Biochemist: The starting design is a 68-residue minibinder against the ribonuclease P protein component from the Terrabacteria group.

Target: MLPAQVRPLSSAAAFRLAYREGRRLTGDVAVLYARPNGLPVTRFGISVRRSAGGAVRRNRVRRRVREAIRLEQDRVAGGFDVVLVPRLPAADARFTALREAVRDLLMQAGVVRGAGEGF

Starting binder: SPQEEARRLIIKAFYAFFAGDVASAQRYYLQTRRILEEQPEGLSPEYREFVKDFLGRGAPYLERKLSQ

The predicted pose of the binder on its target:
């Protein structure tokens, strides 16, 4: 069994494709966009809107979401370009709640192995 | 190549499924399965495992109509 490789999603075009063509899933602390890429790798981008706060606050939210993804990466299936867009409550959520919310979105999108639901 | 064909079919299967076009998703899924069954050597070992994972995850939703 070959584990999925997790990579950063770095191009503006890839972000735009995820927003335009991806499946959108809304949670309490983030919105997730997932687009199929047909590859054994899944790539993650994090987009923190200006409405989430000033630069220091936005950087903190980005770091917390990145850490949540890192802790889930062993369960990540290949095949998706994923963008996570934290919502306003993400800045104030306890980290365990943030991690669980990210995990739940990844499961709903079919990005995390062992979900059993969806494609 | 078989690997590029499988990639295209997998992407199409996901888009069809998300659009609610289950019939098209099923066709792309089955064409992908056929490549694995008939041309496994045309897929790298890593990609072959990815295709097996895709097929296993899709089977509950896309193979049921074949048994009818």

How does it sit?

Structural biologist: Its first and third helices face the target. The first lies against the target's Pro36 to Leu39 stretch and reaches Glu21, Arg23 and Phe80. The third covers target loops around Pro40 and Gly78, and both meet the target's terminal Phe119. All structures and binding outcomes here are computed predictions, and experiments might disagree.

Biochemist: What happens with Y15H and G58Y together?

Structural biologist: Binder Tyr15 hydrogen-bonds to target Glu21 and rests on Pro36, while binder Gly58 grazes target Phe119. Predicted binding is essentially unchanged, so the start remains the baseline, the design we build on. His15 keeps Pro36 but loses the bond, and Tyr58 meets Phe119 as binder Phe54 and Leu62 leave it. Gains and losses may cancel.

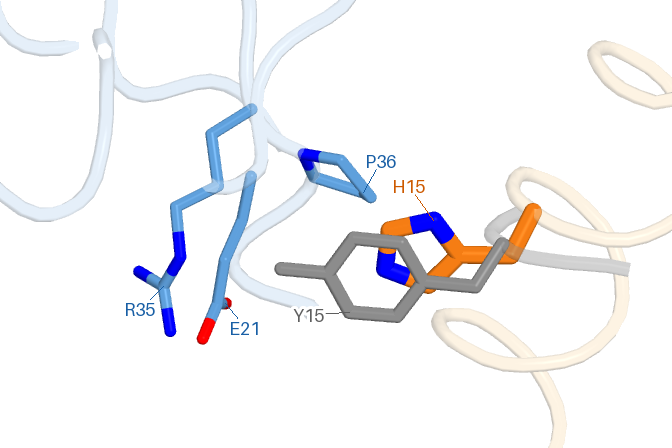
Y15H, with the old side chain gray, the new one orange, and target Glu21, Arg35 and Pro36 blue. Dashes in these pictures mark polar contacts in a single prediction; some don't hold up in repeat predictions, and the text doesn't count them.

Biochemist: And G58D alone?

Structural biologist: Replacing that third-helix glycine beside target Phe119 is expected to hurt badly. No reliable pose emerges. Since tyrosine is tolerated in the previous pair, charge near the aromatic ring seems a likelier problem than size.

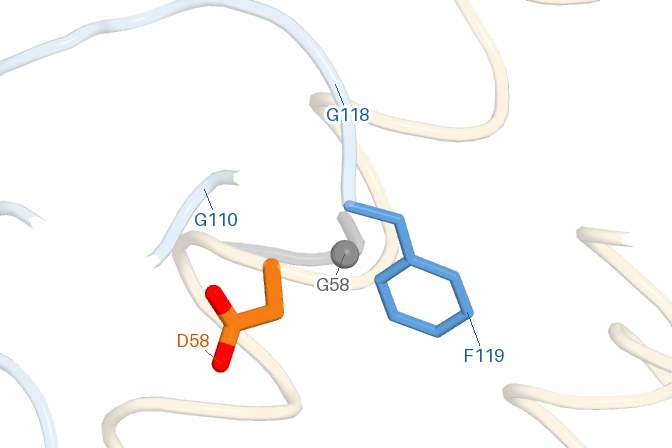
G58D overlaid on the earlier pose, near target Gly110, Gly118 and Phe119.

Biochemist: What about A25F, in the second helix?

Structural biologist: Binder Ala25 has no consistent contact with the target. The modelled interaction gets much stronger, and this design becomes the baseline. Phe25 reaches target Phe119, probably helping the binder's other aromatic residues enclose it. Elsewhere, binder Phe18 gains target Pro36, and binder Tyr15 now bonds to the backbone of target Glu21.

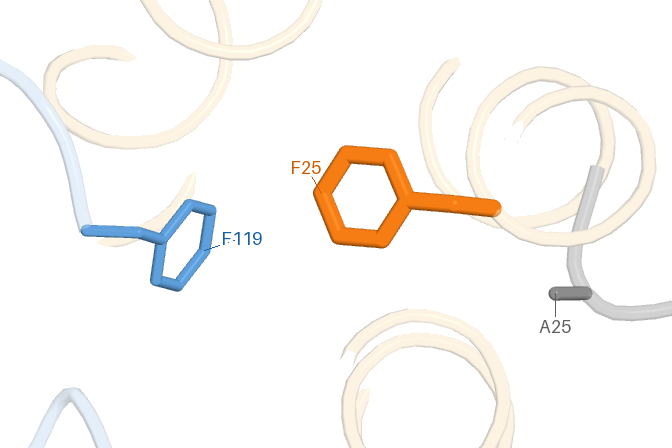
A25F beside target Phe119.

Biochemist: With Phe25 in place, what does I11M do?

Structural biologist: Ile11, in the binder's first helix, lies against target Pro36, Asn37 and Gly38. Predicted binding is sharply reduced. Methionine touches the same residues, though the salt bridge from binder Asp53 to target Arg113 disappears. The local contacts don't explain the drop; perhaps a flexible chain fits less snugly than branched isoleucine.

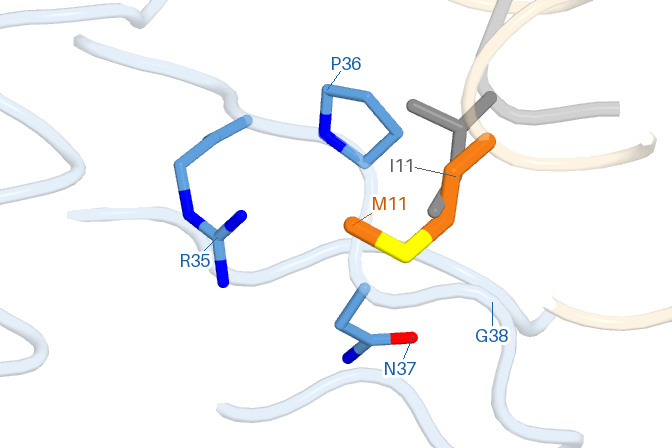
I11M against target Arg35, Pro36, Asn37 and Gly38.

Biochemist: How does F14D fare, a helical turn along?

Structural biologist: Binder Phe14 sits among target Pro36, Phe80 and Phe119. This substitution is expected to hurt greatly. The binder's placement becomes uncertain, but burying a small charged group in a nonpolar cluster is plausibly costly.

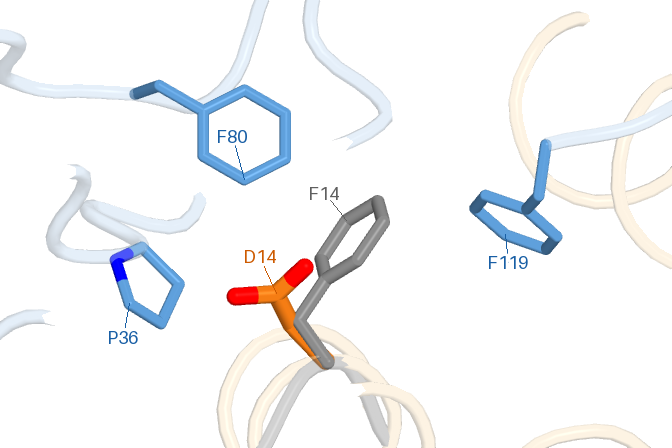
F14D overlaid on the earlier pose, with target Pro36, Phe80 and Phe119.

Biochemist: Suppose I11L comes with Y47S.

Structural biologist: Binder Ile11 covers target Pro36 to Gly38, and Tyr47, in the binder's third helix, bonds to the target's Gly38 backbone and leans on Pro40. The modelled interaction gets far weaker, with no dependable pose. Both substitutions may loosen the hold on the same loop, but their effects can't be separated.

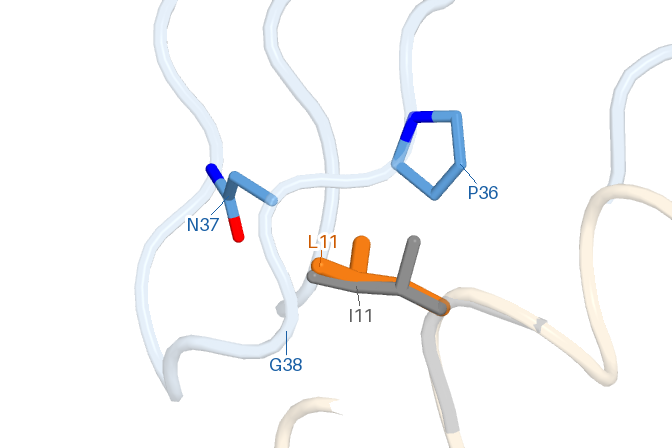
I11L overlaid on the earlier pose, beside target Pro36, Asn37 and Gly38.

Biochemist: And I11W with Y47M, at those same positions?

Structural biologist: The original pair spans the target's Pro36 to Pro40 segment. Predicted binding is greatly reduced. Trp11 keeps isoleucine's partners, but Met47 makes no lasting contact, and binder Arg7 loses its bond to the target's Asn37 backbone. Tryptophan's bulk, the missing tyrosine or both could be responsible.

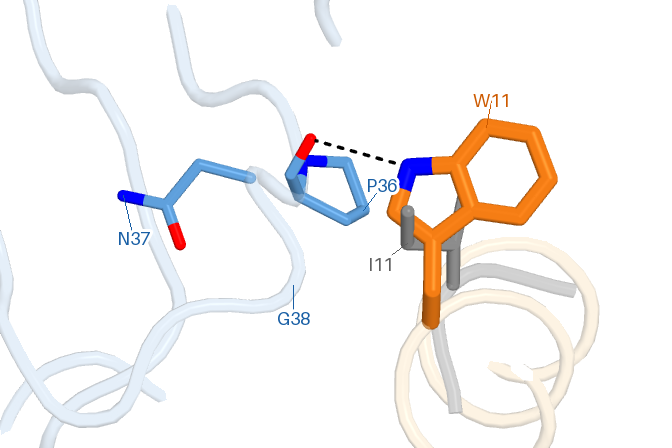
I11W against target Pro36, Asn37 and Gly38.

Biochemist: What comes of F14K plus G58A?

Structural biologist: Binder Phe14 touches target Pro36, Phe80 and Phe119, the last of which binder Gly58 just brushes. The pair is expected to hurt severely. Lys14 keeps Pro36 and Phe119, even bonding to the latter's backbone, but loses Phe80. Ala58 still hardly reaches the target. Probably a new polar bond cannot replace aromatic packing, though alanine may share the blame.

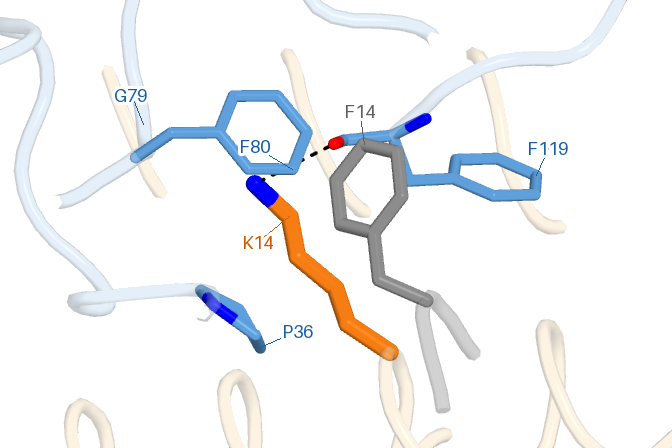
F14K among target Pro36, Gly79, Phe80 and Phe119.

Biochemist: How about E46F and E49W?

Structural biologist: In the baseline, Glu46 sits in a binder loop touching target Pro40, while Glu49, in the third helix, has no regular partner. The modelled interaction weakens greatly. Without a trustworthy pose, contacts can't say why. Swapping charged surface residues for large rings may disturb how that helix approaches.

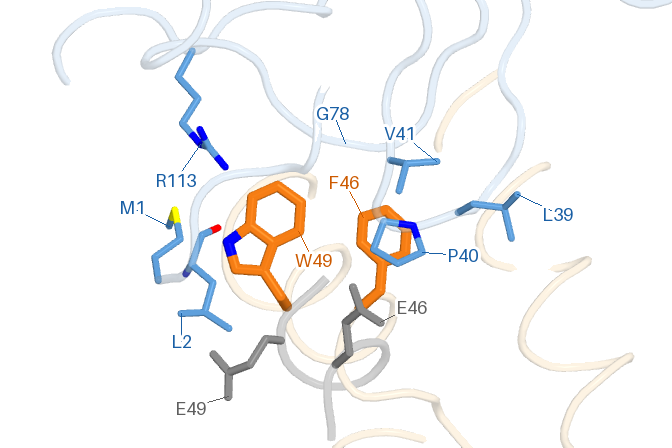
E46F and E49W overlaid on the earlier pose, near target Leu2, Leu39, Pro40 and Arg113.

Biochemist: What do Y47L and F50Q do?

Structural biologist: Binder Tyr47 holds target Gly38 and Pro40, and binder Phe50 spreads over target Gly38 to Pro40, Gly78 and Gly79. Predicted binding falls steeply, and the pose is unresolved. Glycines leave backbone exposed for flat rings to lie on, so removing both rings probably strips away well-matched packing.

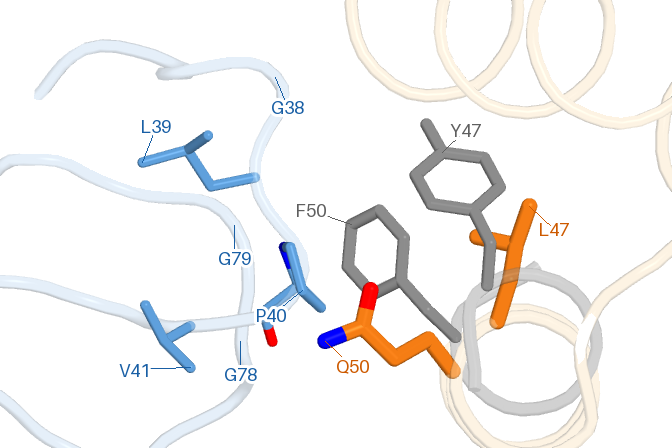
Y47L and F50Q with target Gly38 to Val41, Gly78 and Gly79.

Biochemist: What if the second helix carries F25W?

Structural biologist: Binder Phe25 rests against target Phe119. The substitution is expected to hurt. Trp25 still reaches that ring, but binder Arg64 loses a bond to the target's Gly118 backbone. The larger indole may nudge the target's tail out of position.

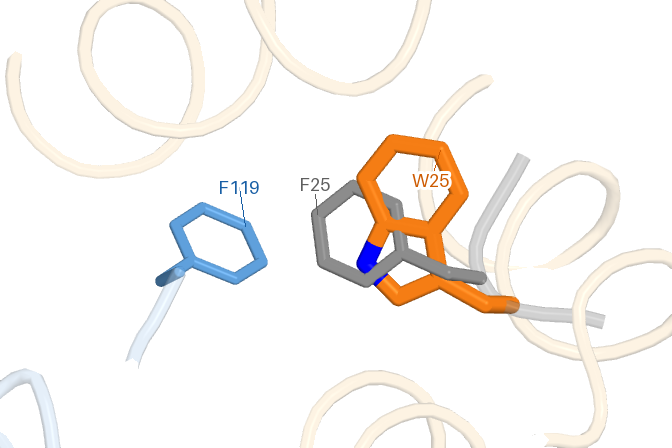
F25W beside target Phe119.

Biochemist: And F18W together with D53E?

Structural biologist: Phe18, in the binder's first helix, contacts target Arg23, Pro36 and Ala109, while binder Asp53 pairs with target Arg113. Predicted binding is about the same, so the baseline stays. Trp18 adds target Ala34, Arg35 and Phe80 and bonds to the Ala109 backbone, and Glu53 preserves the salt bridge. There seems to be room here, but touching more residues need not help.

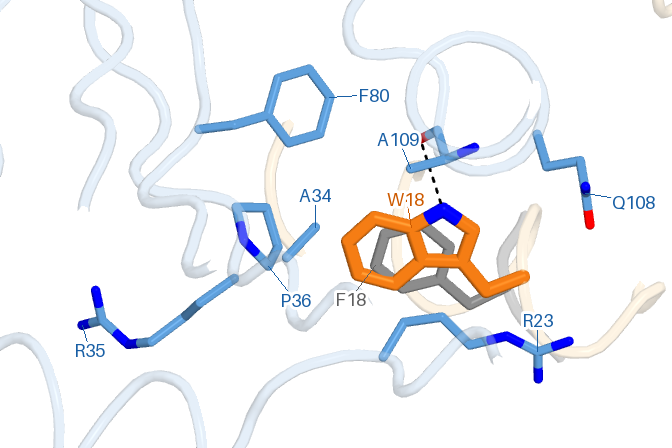
F18W among target Arg23, Ala34, Arg35, Pro36, Phe80 and Ala109.

Biochemist: Where does I11Q with F14S lead?

Structural biologist: Both original residues touch target Pro36, with isoleucine extending to Asn37 and Gly38, and phenylalanine to Phe80 and Phe119. The modelled interaction gets weaker. Both replacements retain only Pro36, with Gln11 bonding to its backbone. Binder Tyr15 gains a bond to target Arg35, but polar contacts apparently don't repay the lost packing.

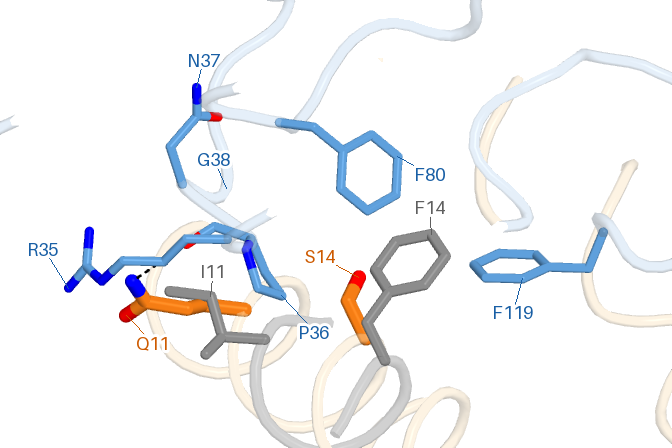
I11Q and F14S near target Arg35 to Gly38, Phe80 and Phe119.

Biochemist: What about F25L and F50W?

Structural biologist: Binder Phe25 meets target Phe119, and binder Phe50 bridges the target's Gly38 and Gly78 loops. Predicted binding is much reduced. Leu25 still touches Phe119, while Trp50 loses Gly38, and the salt bridge to target Arg113 goes too. Either site may prefer phenylalanine's shape; this design can't tell us which.

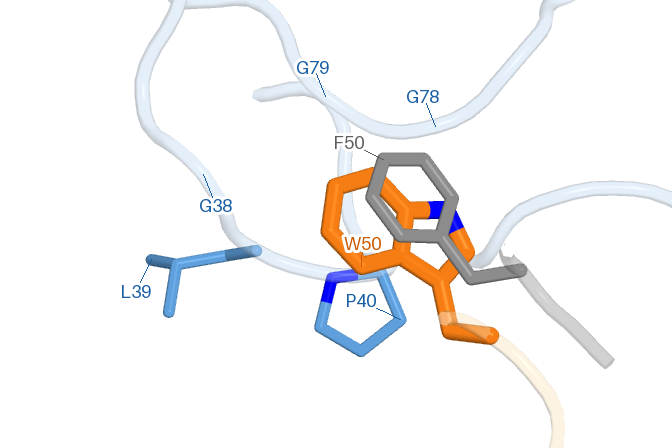
F50W against target Gly38, Leu39, Pro40, Gly78 and Gly79.

Biochemist: How do F18Y and E49P fare?

Structural biologist: Binder Phe18 lies against target Arg23, Pro36 and Ala109, whereas binder Glu49 has no stable contact. Predicted binding is improved, and both substitutions join Phe25 in the baseline. Tyr18 keeps the packing, bonds to the Ala109 backbone, and uses its own backbone to bond to Arg23. Pro49 touches target Leu2 and lies early in its helix, where proline is more easily accommodated. Either or both could supply the gain.

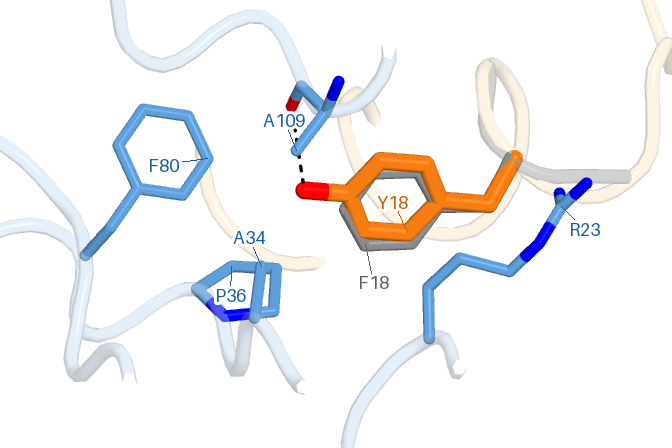
F18Y among target Arg23, Ala34, Pro36, Phe80 and Ala109.

Biochemist: On that baseline, what does F14Q do?

Structural biologist: Binder Phe14 still nestles among target Pro36, Phe80 and Phe119. The modelled interaction weakens. Gln14 reaches the same partners, while binder Pro49 loses target Leu2. A polar amide presumably suits these nonpolar neighbours less well than a ring does.

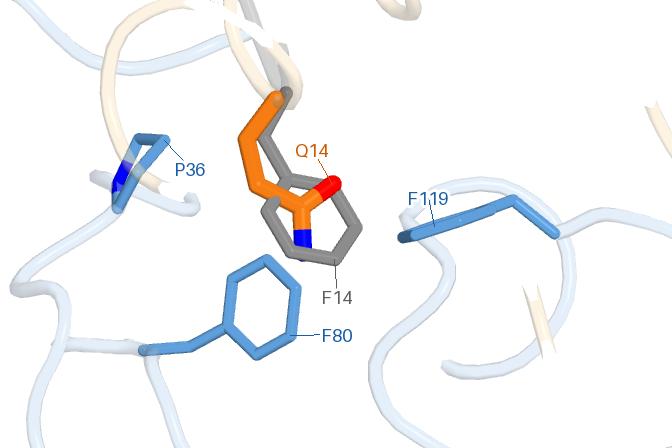
F14Q with target Pro36, Phe80 and Phe119.

Biochemist: And I11V?

Structural biologist: Binder Ile11 runs along target Pro36, Asn37 and Gly38. The substitution leaves predicted binding roughly unchanged, and isoleucine stays. Valine gives up Gly38 but keeps the others. Unlike methionine, it shares isoleucine's branching next to the backbone, which may matter more than reach.

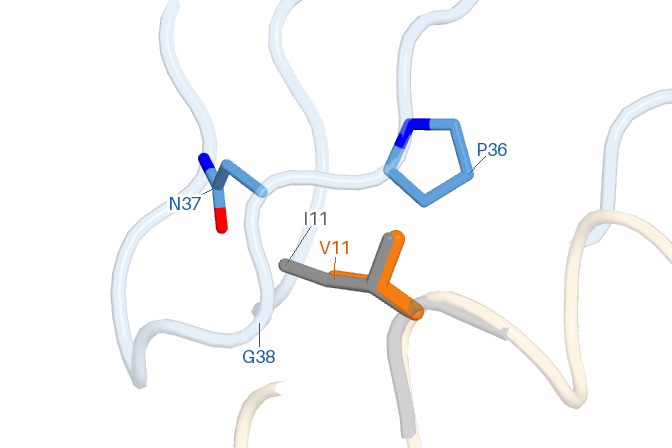
I11V beside target Pro36, Asn37 and Gly38.

Biochemist: What happens with Y15M and Y18D?

Structural biologist: Both binder tyrosines touch target Pro36; Tyr15 also bonds to target Glu21, and Tyr18 to target Arg23 and Ala109. These substitutions are expected to hurt a great deal. The binder shifts, Met15 finds no steady partner, and Asp18 forms a salt bridge with the target's Arg7. Binder Phe50 leaves target Gly78 and Gly79, suggesting that one or both tyrosines help orient the whole binder.

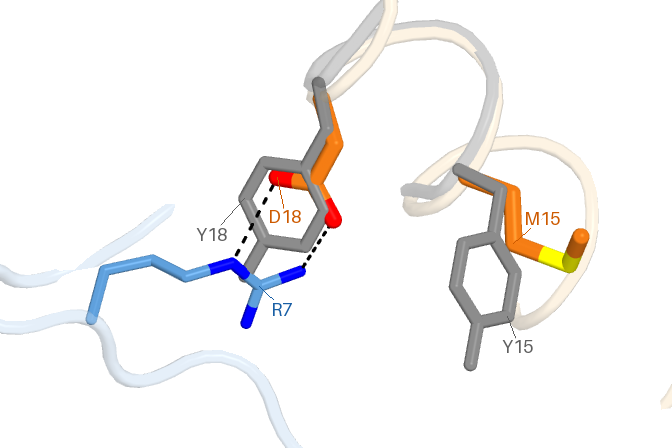
Y15M and Y18D with target Arg7, the old binder overlaid on the new pose.

Biochemist: Which design comes out best overall?

Structural biologist: The one carrying A25F, F18Y and E49P. Its interface is confidently modelled, and predicted binding is greatly improved over the start.

Its sequence is: SPQEEARRLIIKAFYAFYAGDVASFQRYYLQTRRILEEQPEGLSPEYRPFVKDFLGRGAPYLERKLSQ

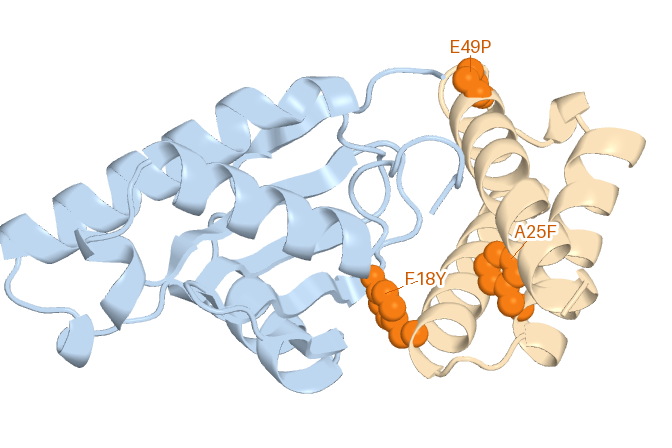
The final complex, with the target pale blue, the binder pale orange and the side chains from A25F, F18Y and E49P as orange spheres.

Biochemist: So what does this target want from a binder?

Structural biologist: The predictions favor phenylalanine at binder positions 14 and 25, around target Phe119, and a compact branched residue, isoleucine or valine, at position 11 against target Pro36. Single substitutions support those choices. Paired ones suggest keeping binder Tyr47 and Phe50 on the target's glycine-containing loops and an aromatic residue at 18, preferably tyrosine accompanied by Pro49. Binder position 15 seems to accept tyrosine or histidine.

They disfavor charged or polar residues at binder position 14, aspartate at 58, methionine at 11, tryptophan at 25, and large rings at 46 and 49 together. Overall, they favor well-fitted nonpolar packing, with hydrogen bonds added where that packing is preserved.